The starting design was a 63-residue minibinder modelled against a UTRA domain-containing protein from Escherichia. All structures and binding outcomes here were computed, not measured.

Target sequence: MGYIPLSDIIRKNLELDIHVHTVFCIKRIRYMGSTPLGIQTSWLALNDGQEITLEELLATGSLYILLEEKLAIKPLEATEIISARLPSPLERQLLELTADDVVLSCTRVTLSVERKPMEYVEMVYPASRYSYKARITKDSFSV

Starting binder sequence: SEYIVVLRIFFDDDGKVSKVKLYLYRYENGKWTLIAEKEVIFKEGISPDDFEKIKAAILKLLQ

In silico complex, binder last:
């Protein structure tokens, strides 16, 4: 976890100024035993000089509690969009999937109490390994 | 038909999820049509991590 180059997509979702060149990023793969269950990537809109550490995150057990206690960043509301699609080559590698496996793709923007984006999240879950019953797929039935 | 789900997630003063509104849309005739809508209230709030663990169960409410 740490600062990485800021892409145009992330800049737009976090409403970051054009003079911002890096963004704080947290990526983790969830497992059940040796089986990967999902990929979660979070991009955080932190002010200059702000950071969090892995030790701090592990000690609190909650990203949002850490953000509020250390940085006074407090969530108000989030909007999440959930859809189904085929996995990318990297997602296939990380999640041990084939090109024909369906993944649940989730994107979320969280607004702070100041009504500014504080976090952009991308989450990817294999449909076959995630306990869900939603009917979401790019391969949905043709009319 | 193609489907998406939109969640509106609301946080309380403790940073816990207190309410979620769920919207199921279907793509029809060049536009997204709302076909189902549900609301879940968590009286004591749940942590964002716990919300992710139960999100699949919450999505079943749209079935």
């Amino acid at each position: 976890m740490g600062y990485i180059p800021l892409s145009d997509i992330i800049r737009k979702n976090l409403e970051l100024d054009i003079h911002v060149h890096t963004v704080f990023c947290i990526k983790r793969i969830r497992y059940m035993g040796s089986t990967p269950l999902g990929i979660q990537t979070s991009w955080l809109a932190l002010n200059d000089g702000q950071e969090i550490t892995l030790e701090e995150l592990l000690a609190t057990g909650s990203l949002y509690i850490l953000l509020e206690e250390k940085l006074a960043i407090k969530p108000l509301e989030a909007t999440e969009i959930i859809s189904a699609r085929l996995p990318s080559p990297l997602e296939r590698q990380l999640l041990e999937l084939t090109a024909d496996d369906v993944v649940l793709s989730c994107t979320r923007v969280t607004l702070s109490v100041e009504r500014k984006p504080m976090e952009y999240v991308e989450m990817v879950y294999p449909a076959s390994r995630y306990s869900y019953k939603a009917r979401i797929t790019k391969d949905s039935f043709s009319v | 038909s193609e489907y998406i789900v939109v969640l509106r997630i609301f946080f309380d003063d403790d940073g816990k999820v207190s309410k979620v509104k769920l919207y199921l849309y279907r793509y029809e005739n060049g536009k997204w049509t709302l076909i189902a809508e549900k609301e879940v209230i968590f009286k004591e709030g749940i942590s964002p991590d716990d919300f992710e663990k139960i999100k699949a169960a919450i999505l079943k409410l749209l079935q």

The binder's first strand paired with a target strand, with backbone hydrogen bonds running from binder V5, L7, I9 and F11 to target I82, E80, A78 and L76, respectively. The binder's helix lay alongside, placing P48 against target Y64, E52 and K55 near target R108 and E80, and A56 and L59 against target Y130 and I82. This design was the first running best. Mutations were carried forward only when predicted binding improved.

## Mutant 1: E2H, V6Q, E52R

Binder strand residues E2 and V6 only grazed the target, while E52 formed a salt bridge with target R108 and a hydrogen bond with Y125, close to E80. Together, E2H, V6Q and E52R reduced predicted binding. Q6 rested on target T79 and I81, but R52 lost the glutamate's bonds and lay against target R30. Charge repulsion may have contributed, though no mutation was isolated.

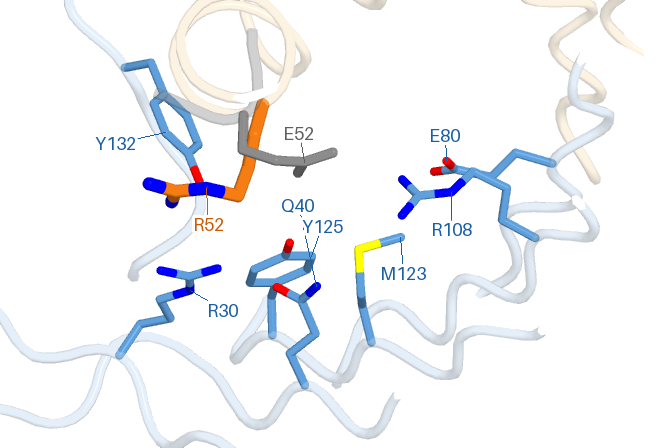
Binder E52R near target R30, R108 and Y125, with the old side chain gray, the new one orange and target residues blue. These views use one predicted model apiece and draw its polar contacts as dashes; the description keeps to bonds found in a majority of the models.

## Mutant 2: R8E

R8E reversed the charge of a binder strand residue that had formed a salt bridge with target E77. Predicted binding was weaker. E8 only brushed target A78, the binder shifted, and its F10 came off target E77. The lost charge pair had probably helped steady the strand in this design.

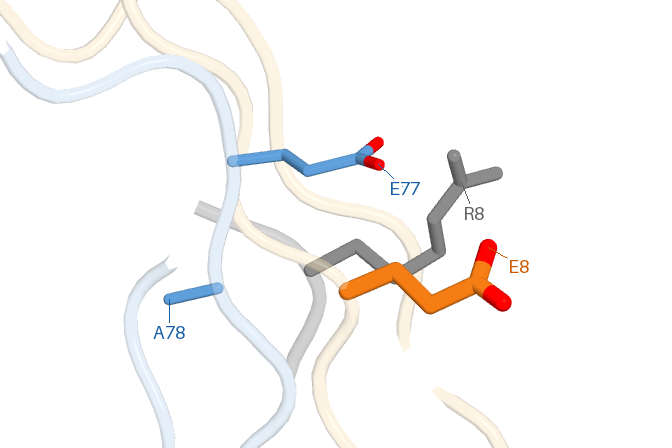
Binder R8E beside target E77 and A78.

## Mutant 3: Y3R

Y3, early in the binder's first strand, had no lasting target contact. With Y3R, predicted binding was essentially unchanged, and the mutation was not kept. The arginine skimmed target I82 and S83, apparently too lightly to matter.

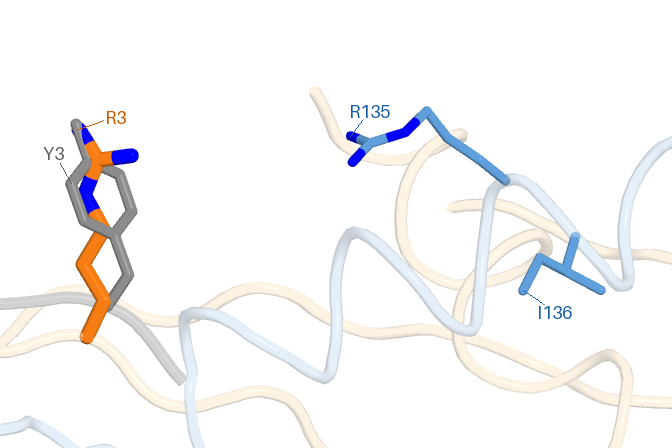
Binder Y3R with target R135 and I136.

## Mutant 4: K55L

K55L put a hydrophobic side chain where the binder's helix had formed a salt bridge with target E80. It was computed to be strongly unfavorable. Leucine settled against target I82 and Y130, and the binder moved. The added nonpolar contact seemingly could not replace a positive partner for target E80.

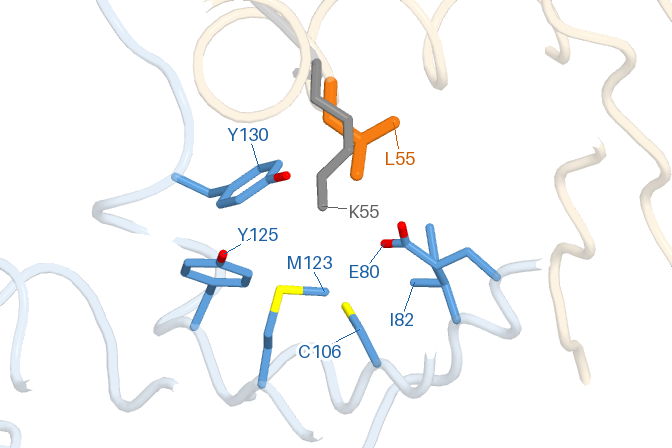
Binder K55L among target E80, I82 and Y130.

## Mutant 5: E52A

E52A removed the binder helix carboxylate that had bonded to target R108 and Y125. Predicted binding was greatly reduced. Alanine made no stable target contact, suggesting that the glutamate's polar bonds had outweighed any repulsion from nearby target E80.

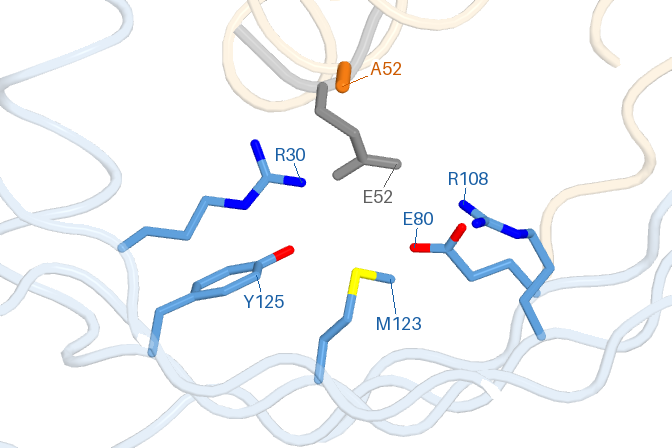
Binder E52A with target E80, R108 and Y125.

## Mutant 6: Y3R, L7M, F11L

Y3R, L7M and F11L all lay in the binder's first strand. Y3 had no consistent partner, L7 lay on target E80 and I82, and F11 nestled among target Y64, P75, L76, E77 and T110. Predicted binding was much weaker. The backbone bonds survived, but M7 lost its side-chain packing and L11 no longer packed against target L76 or T110. Since Y3R alone had been neutral, the thinner packing was the likelier cause.

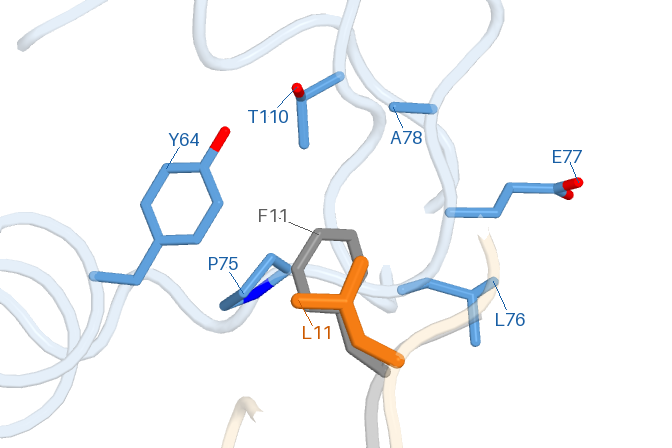
Binder F11L among target Y64, P75, L76 and T110.

## Mutant 7: D13P, E52R, A56R

Binder loop residue D13 had paired with target K74, while on the helix E52 bonded to target R108 and Y125, and A56 touched target Y130 and S131. The combination of D13P, E52R and A56R was computed to be highly unfavorable. The binder shifted, P13 kept only a backbone bond to target K74, R52 met target R30, and R56 lay on target Y130. Trading salt bridges for a like-charge contact plausibly hurt.

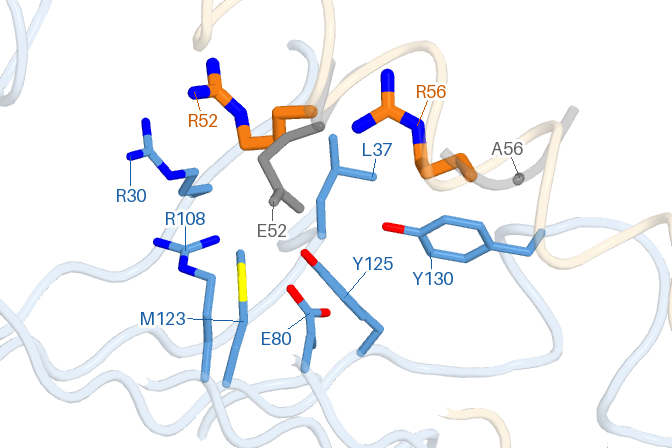
Binder E52R and A56R near target R30, R108 and Y130.

## Mutant 8: K55R, L59Y, K60E

K55R, L59Y and K60E altered the binder's helix, where K55 had paired with target E80, L59 had rested on target I82, and K60 had no regular partner. Predicted binding was sharply reduced. The binder could not be placed reliably, so contacts could not explain the result.

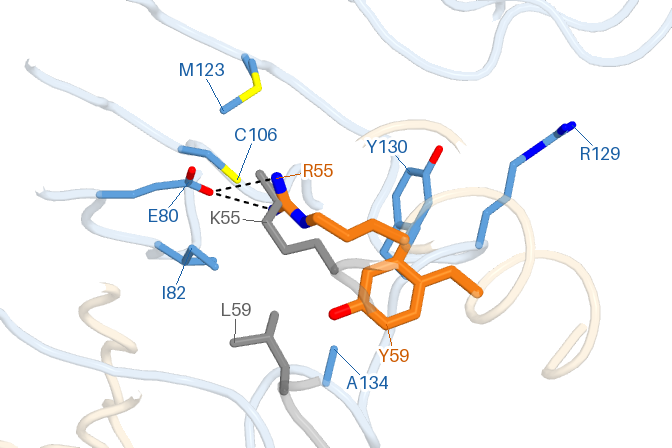
Binder K55R and L59Y with target E80, I82 and Y130.

## Mutant 9: L59A

L59A trimmed the binder helix leucine that lay against target I82. This left predicted binding far weaker. Alanine scarcely reached that isoleucine, and the binder moved, bringing K55 against it instead. Leucine's hydrophobic bulk had probably helped seat the helix.

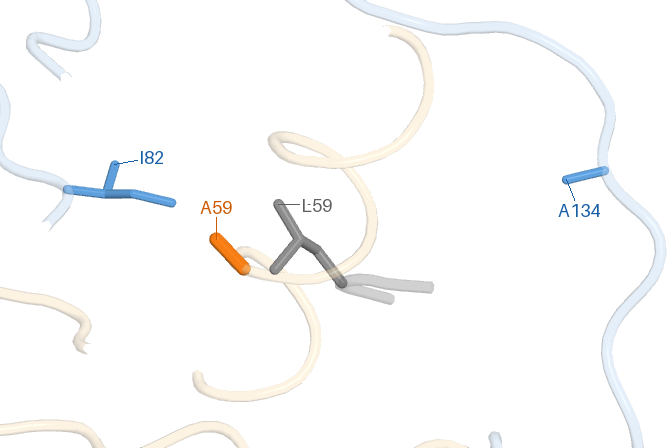
Binder L59A near target I82 and A134.

## Mutant 10: L59V

L59V offered target I82 a valine in place of the same binder leucine. Predicted binding was reduced, though less than with alanine. Valine also made only glancing contact with target I82, consistent with a need for leucine's longer reach.

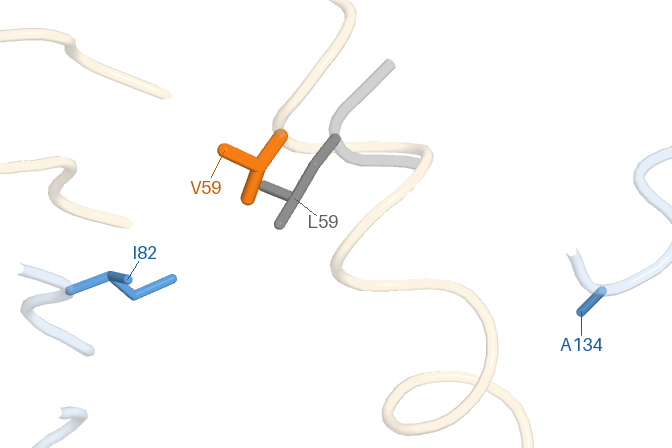
Binder L59V near target I82 and A134.

## Mutant 11: F10N, D49G, K55R

Binder strand residue F10 had leaned on target E77. On the helix, D49 had grazed target G61 and K55 had paired with target E80. With F10N, D49G and K55R, predicted binding was much reduced. N10 made little contact and G49 none that lasted. R55 kept the salt bridge and touched target I82 and M123, but sat near target R108, which lost its bridge to binder E52 as the binder shifted. That loss, reduced strand packing or a helix loosened by glycine could each have contributed.

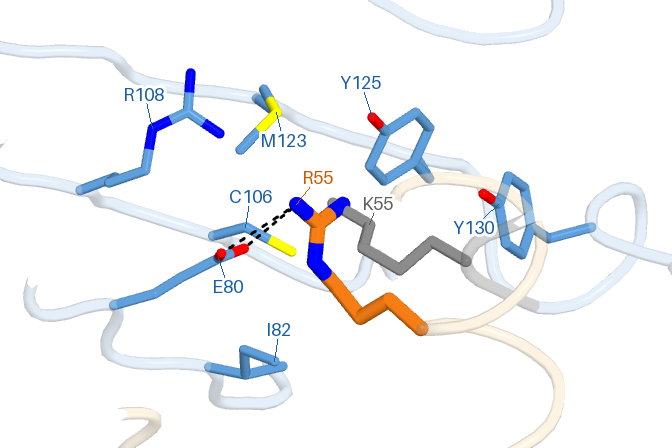
Binder K55R among target E80, I82, R108 and M123.

## Mutant 12: E52K

E52K reversed the charge of the binder's partner for target R108 and Y125. The mutation was computed to be very unfavorable. Lysine ended up near target R28 and R30, the binder moved, and its L7 lost packing against target E80. This arginine-rich patch appeared to suit a negative side chain.

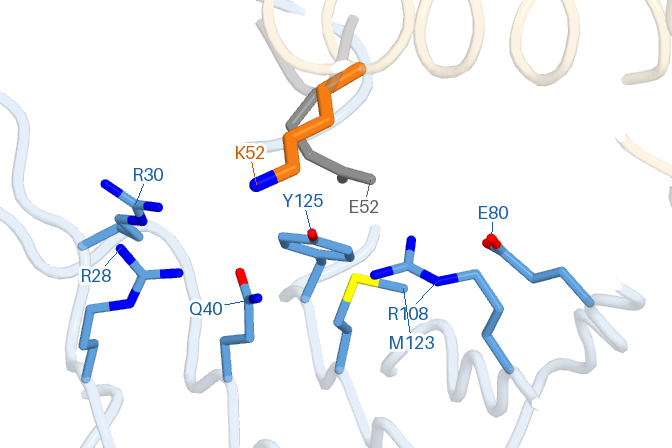
Binder E52K near target R28, R30 and R108.

## Mutant 13: K55N

K55N swapped the binder lysine paired with target E80 for a short, neutral amide. Predicted binding became far weaker. Asparagine hardly reached target E80, I82 or M123, and in the shifted complex binder L59 met target L104. As with leucine, the missing salt bridge was the likely cost.

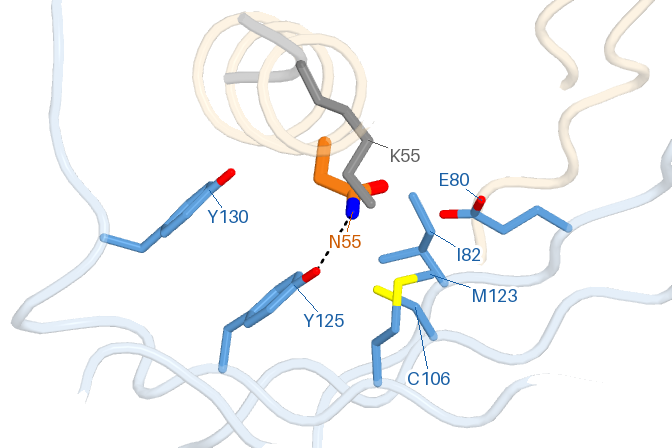
Binder K55N with target E80, I82 and M123.

## Mutant 14: F11W

F11W enlarged the binder ring lodged among target Y64, P75, L76, E77 and T110. Predicted binding was greatly reduced. Tryptophan kept all those contacts and added target A78, so the contacts offered no clear explanation. The larger ring may have fitted only with strain.

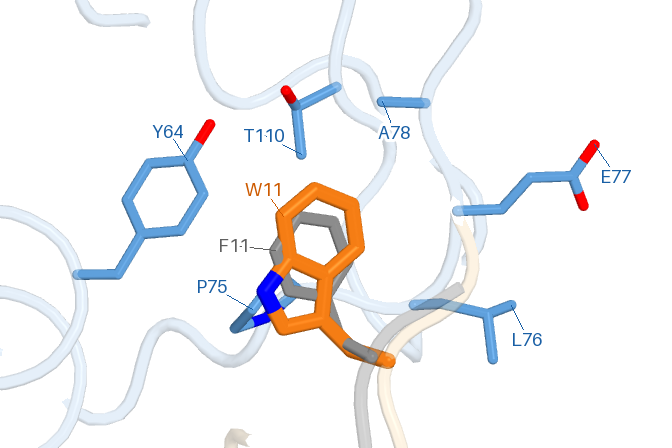
Binder F11W among target Y64, P75, A78 and T110.

## Mutant 15: F11N

F11N placed a small polar group where the same binder ring had spanned the patch around target Y64 and T110. It was computed to be strongly unfavorable. Asparagine kept the backbone bond but packed only against target P75 and L76, probably leaving nonpolar surface uncovered.

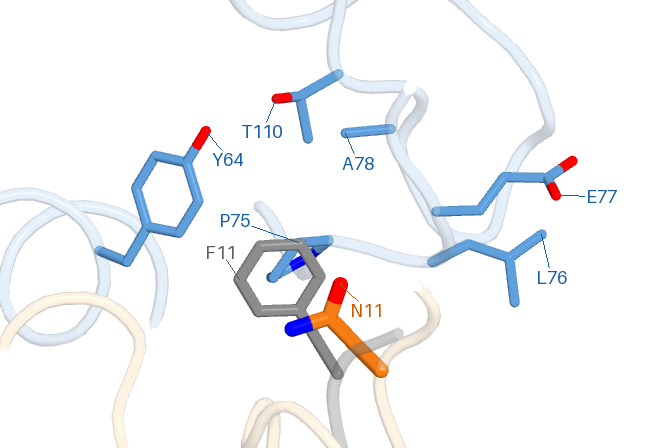
Binder F11N with target Y64, P75, L76 and T110.

## Mutant 16: R8K, F51W, E52Q

Binder R8 had paired with target E77, helix residue F51 had brushed target R108, and E52 had bonded to target R108 and Y125. Predicted binding was much weaker with R8K, F51W and E52Q. K8 turned to target T79, while W51 and Q52 made only faint contacts. Losing the salt bridges probably outweighed new packing elsewhere, although the mutations' effects could not be separated.

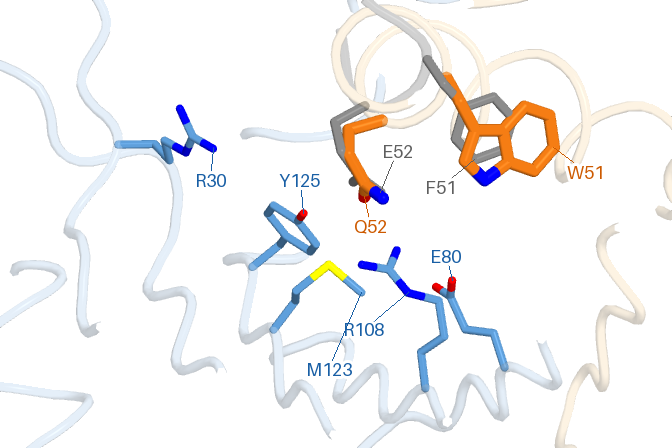
Binder E52Q and F51W near target E80, R108 and Y125.

## Mutant 17: A57E

The running best was still the starting design, whose helix residue A57 had no persistent target contact. A57E improved predicted binding and became the running best. Glutamate had no persistent contact either, leaving the gain unexplained, though longer-range electrostatics may have played a part.

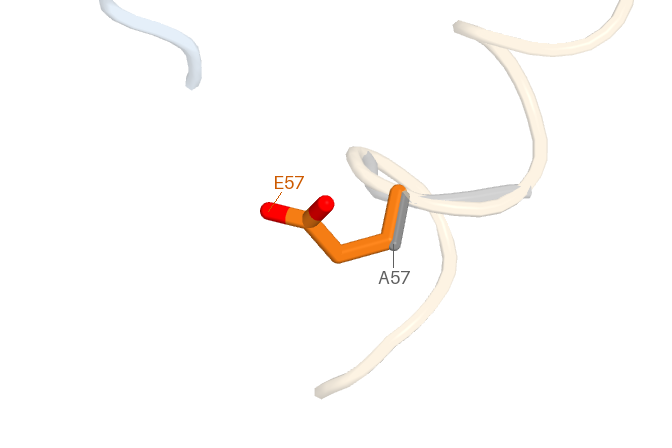
Binder A57E, with no target residue close enough to be drawn.

## Mutant 18: D49E, E52D, A56F

D49E, E52D and A56F were added to the helix of the A57E binder. There, D49 had skimmed target R28, R30, G61 and S62, E52 had engaged target R108, M123 and Y125, and A56 had touched target Y130. Predicted binding was stronger, and all three mutations were carried forward.

E49 formed hydrogen bonds with target S62 and the backbone of L63. D52 kept the salt bridge to target R108 but gave up M123 and Y125. F56 spread across target L104, C106, Y125 and Y130. Elsewhere, binder Y3 gained packing against target R135 and I136, and binder I9 against target R108. Longer reach at position 49 and hydrophobic burial at 56 were plausible contributors, but neither was tested alone.

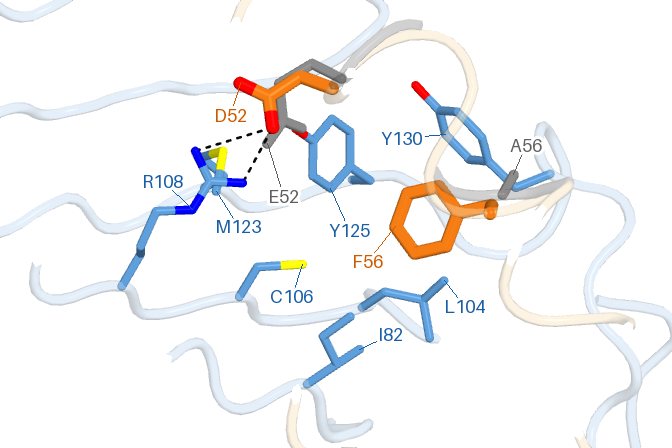
Binder A56F and E52D among target L104, C106, R108, Y125 and Y130.

## Mutant 19: R8E

R8E was made again on the new running best, where binder R8 still paired with target E77. This time predicted binding was about the same, and R8 was retained. As before, E8 only grazed target A78 and binder F10 came off target E77. The better-anchored helix may have made those losses easier to absorb.

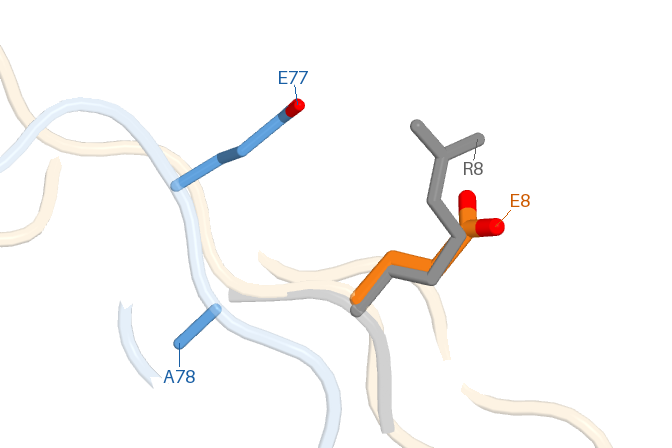
Binder R8E with target E77 and A78.

## The overall best design

Mutant 18, carrying D49E, E52D, A56F and A57E, was the overall best. Its predicted binding was far stronger than that of the starting design, and its interface was modelled with confidence.

Final binder sequence: SEYIVVLRIFFDDDGKVSKVKLYLYRYENGKWTLIAEKEVIFKEGISPEDFDKIKFEILKLLQ

The original strand pairing remained. In this model, binder E57 and K60 also formed hydrogen bonds with target S131, binder L59 touched target Y132 as well as I82, and binder L24 and Q63 contacted target R135.

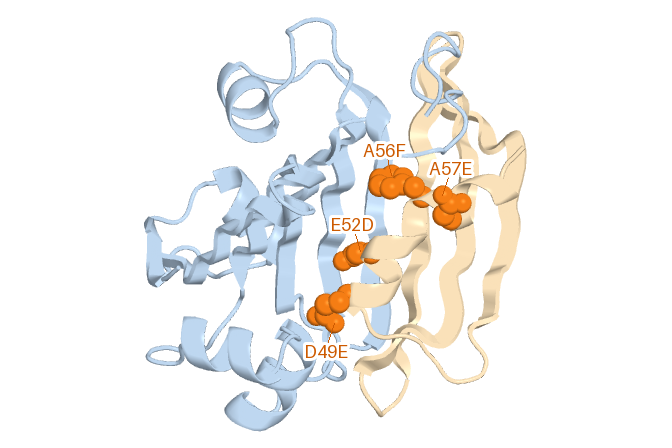
The whole final complex, with the target pale blue, the binder pale orange and side chains that differ from the start as orange spheres.

## What the target wanted from a binder

The predictions favored a binder strand paired with target L76 to I82 through positions 5, 7, 9 and 11, with a helix covering the neighboring surface. Phenylalanine suited binder position 11, where both the larger tryptophan and the polar asparagine were computed to be very costly. Position 59 favored leucine over shorter side chains against target I82.

On the helix, the predictions favored an acid at binder position 52 facing target R108 and a lysine at 55 facing target E80. They argued against a neutral or positive residue at 52 and a neutral one at 55. The best combination joined aspartate at 52 to a glutamate at 49 reaching target S62 and a phenylalanine at 56 covering target L104, C106, Y125 and Y130. Glutamate at 57 was favored for less clear reasons, while arginine at 8 mattered in the starting design but appeared dispensable once the helix made broader contact.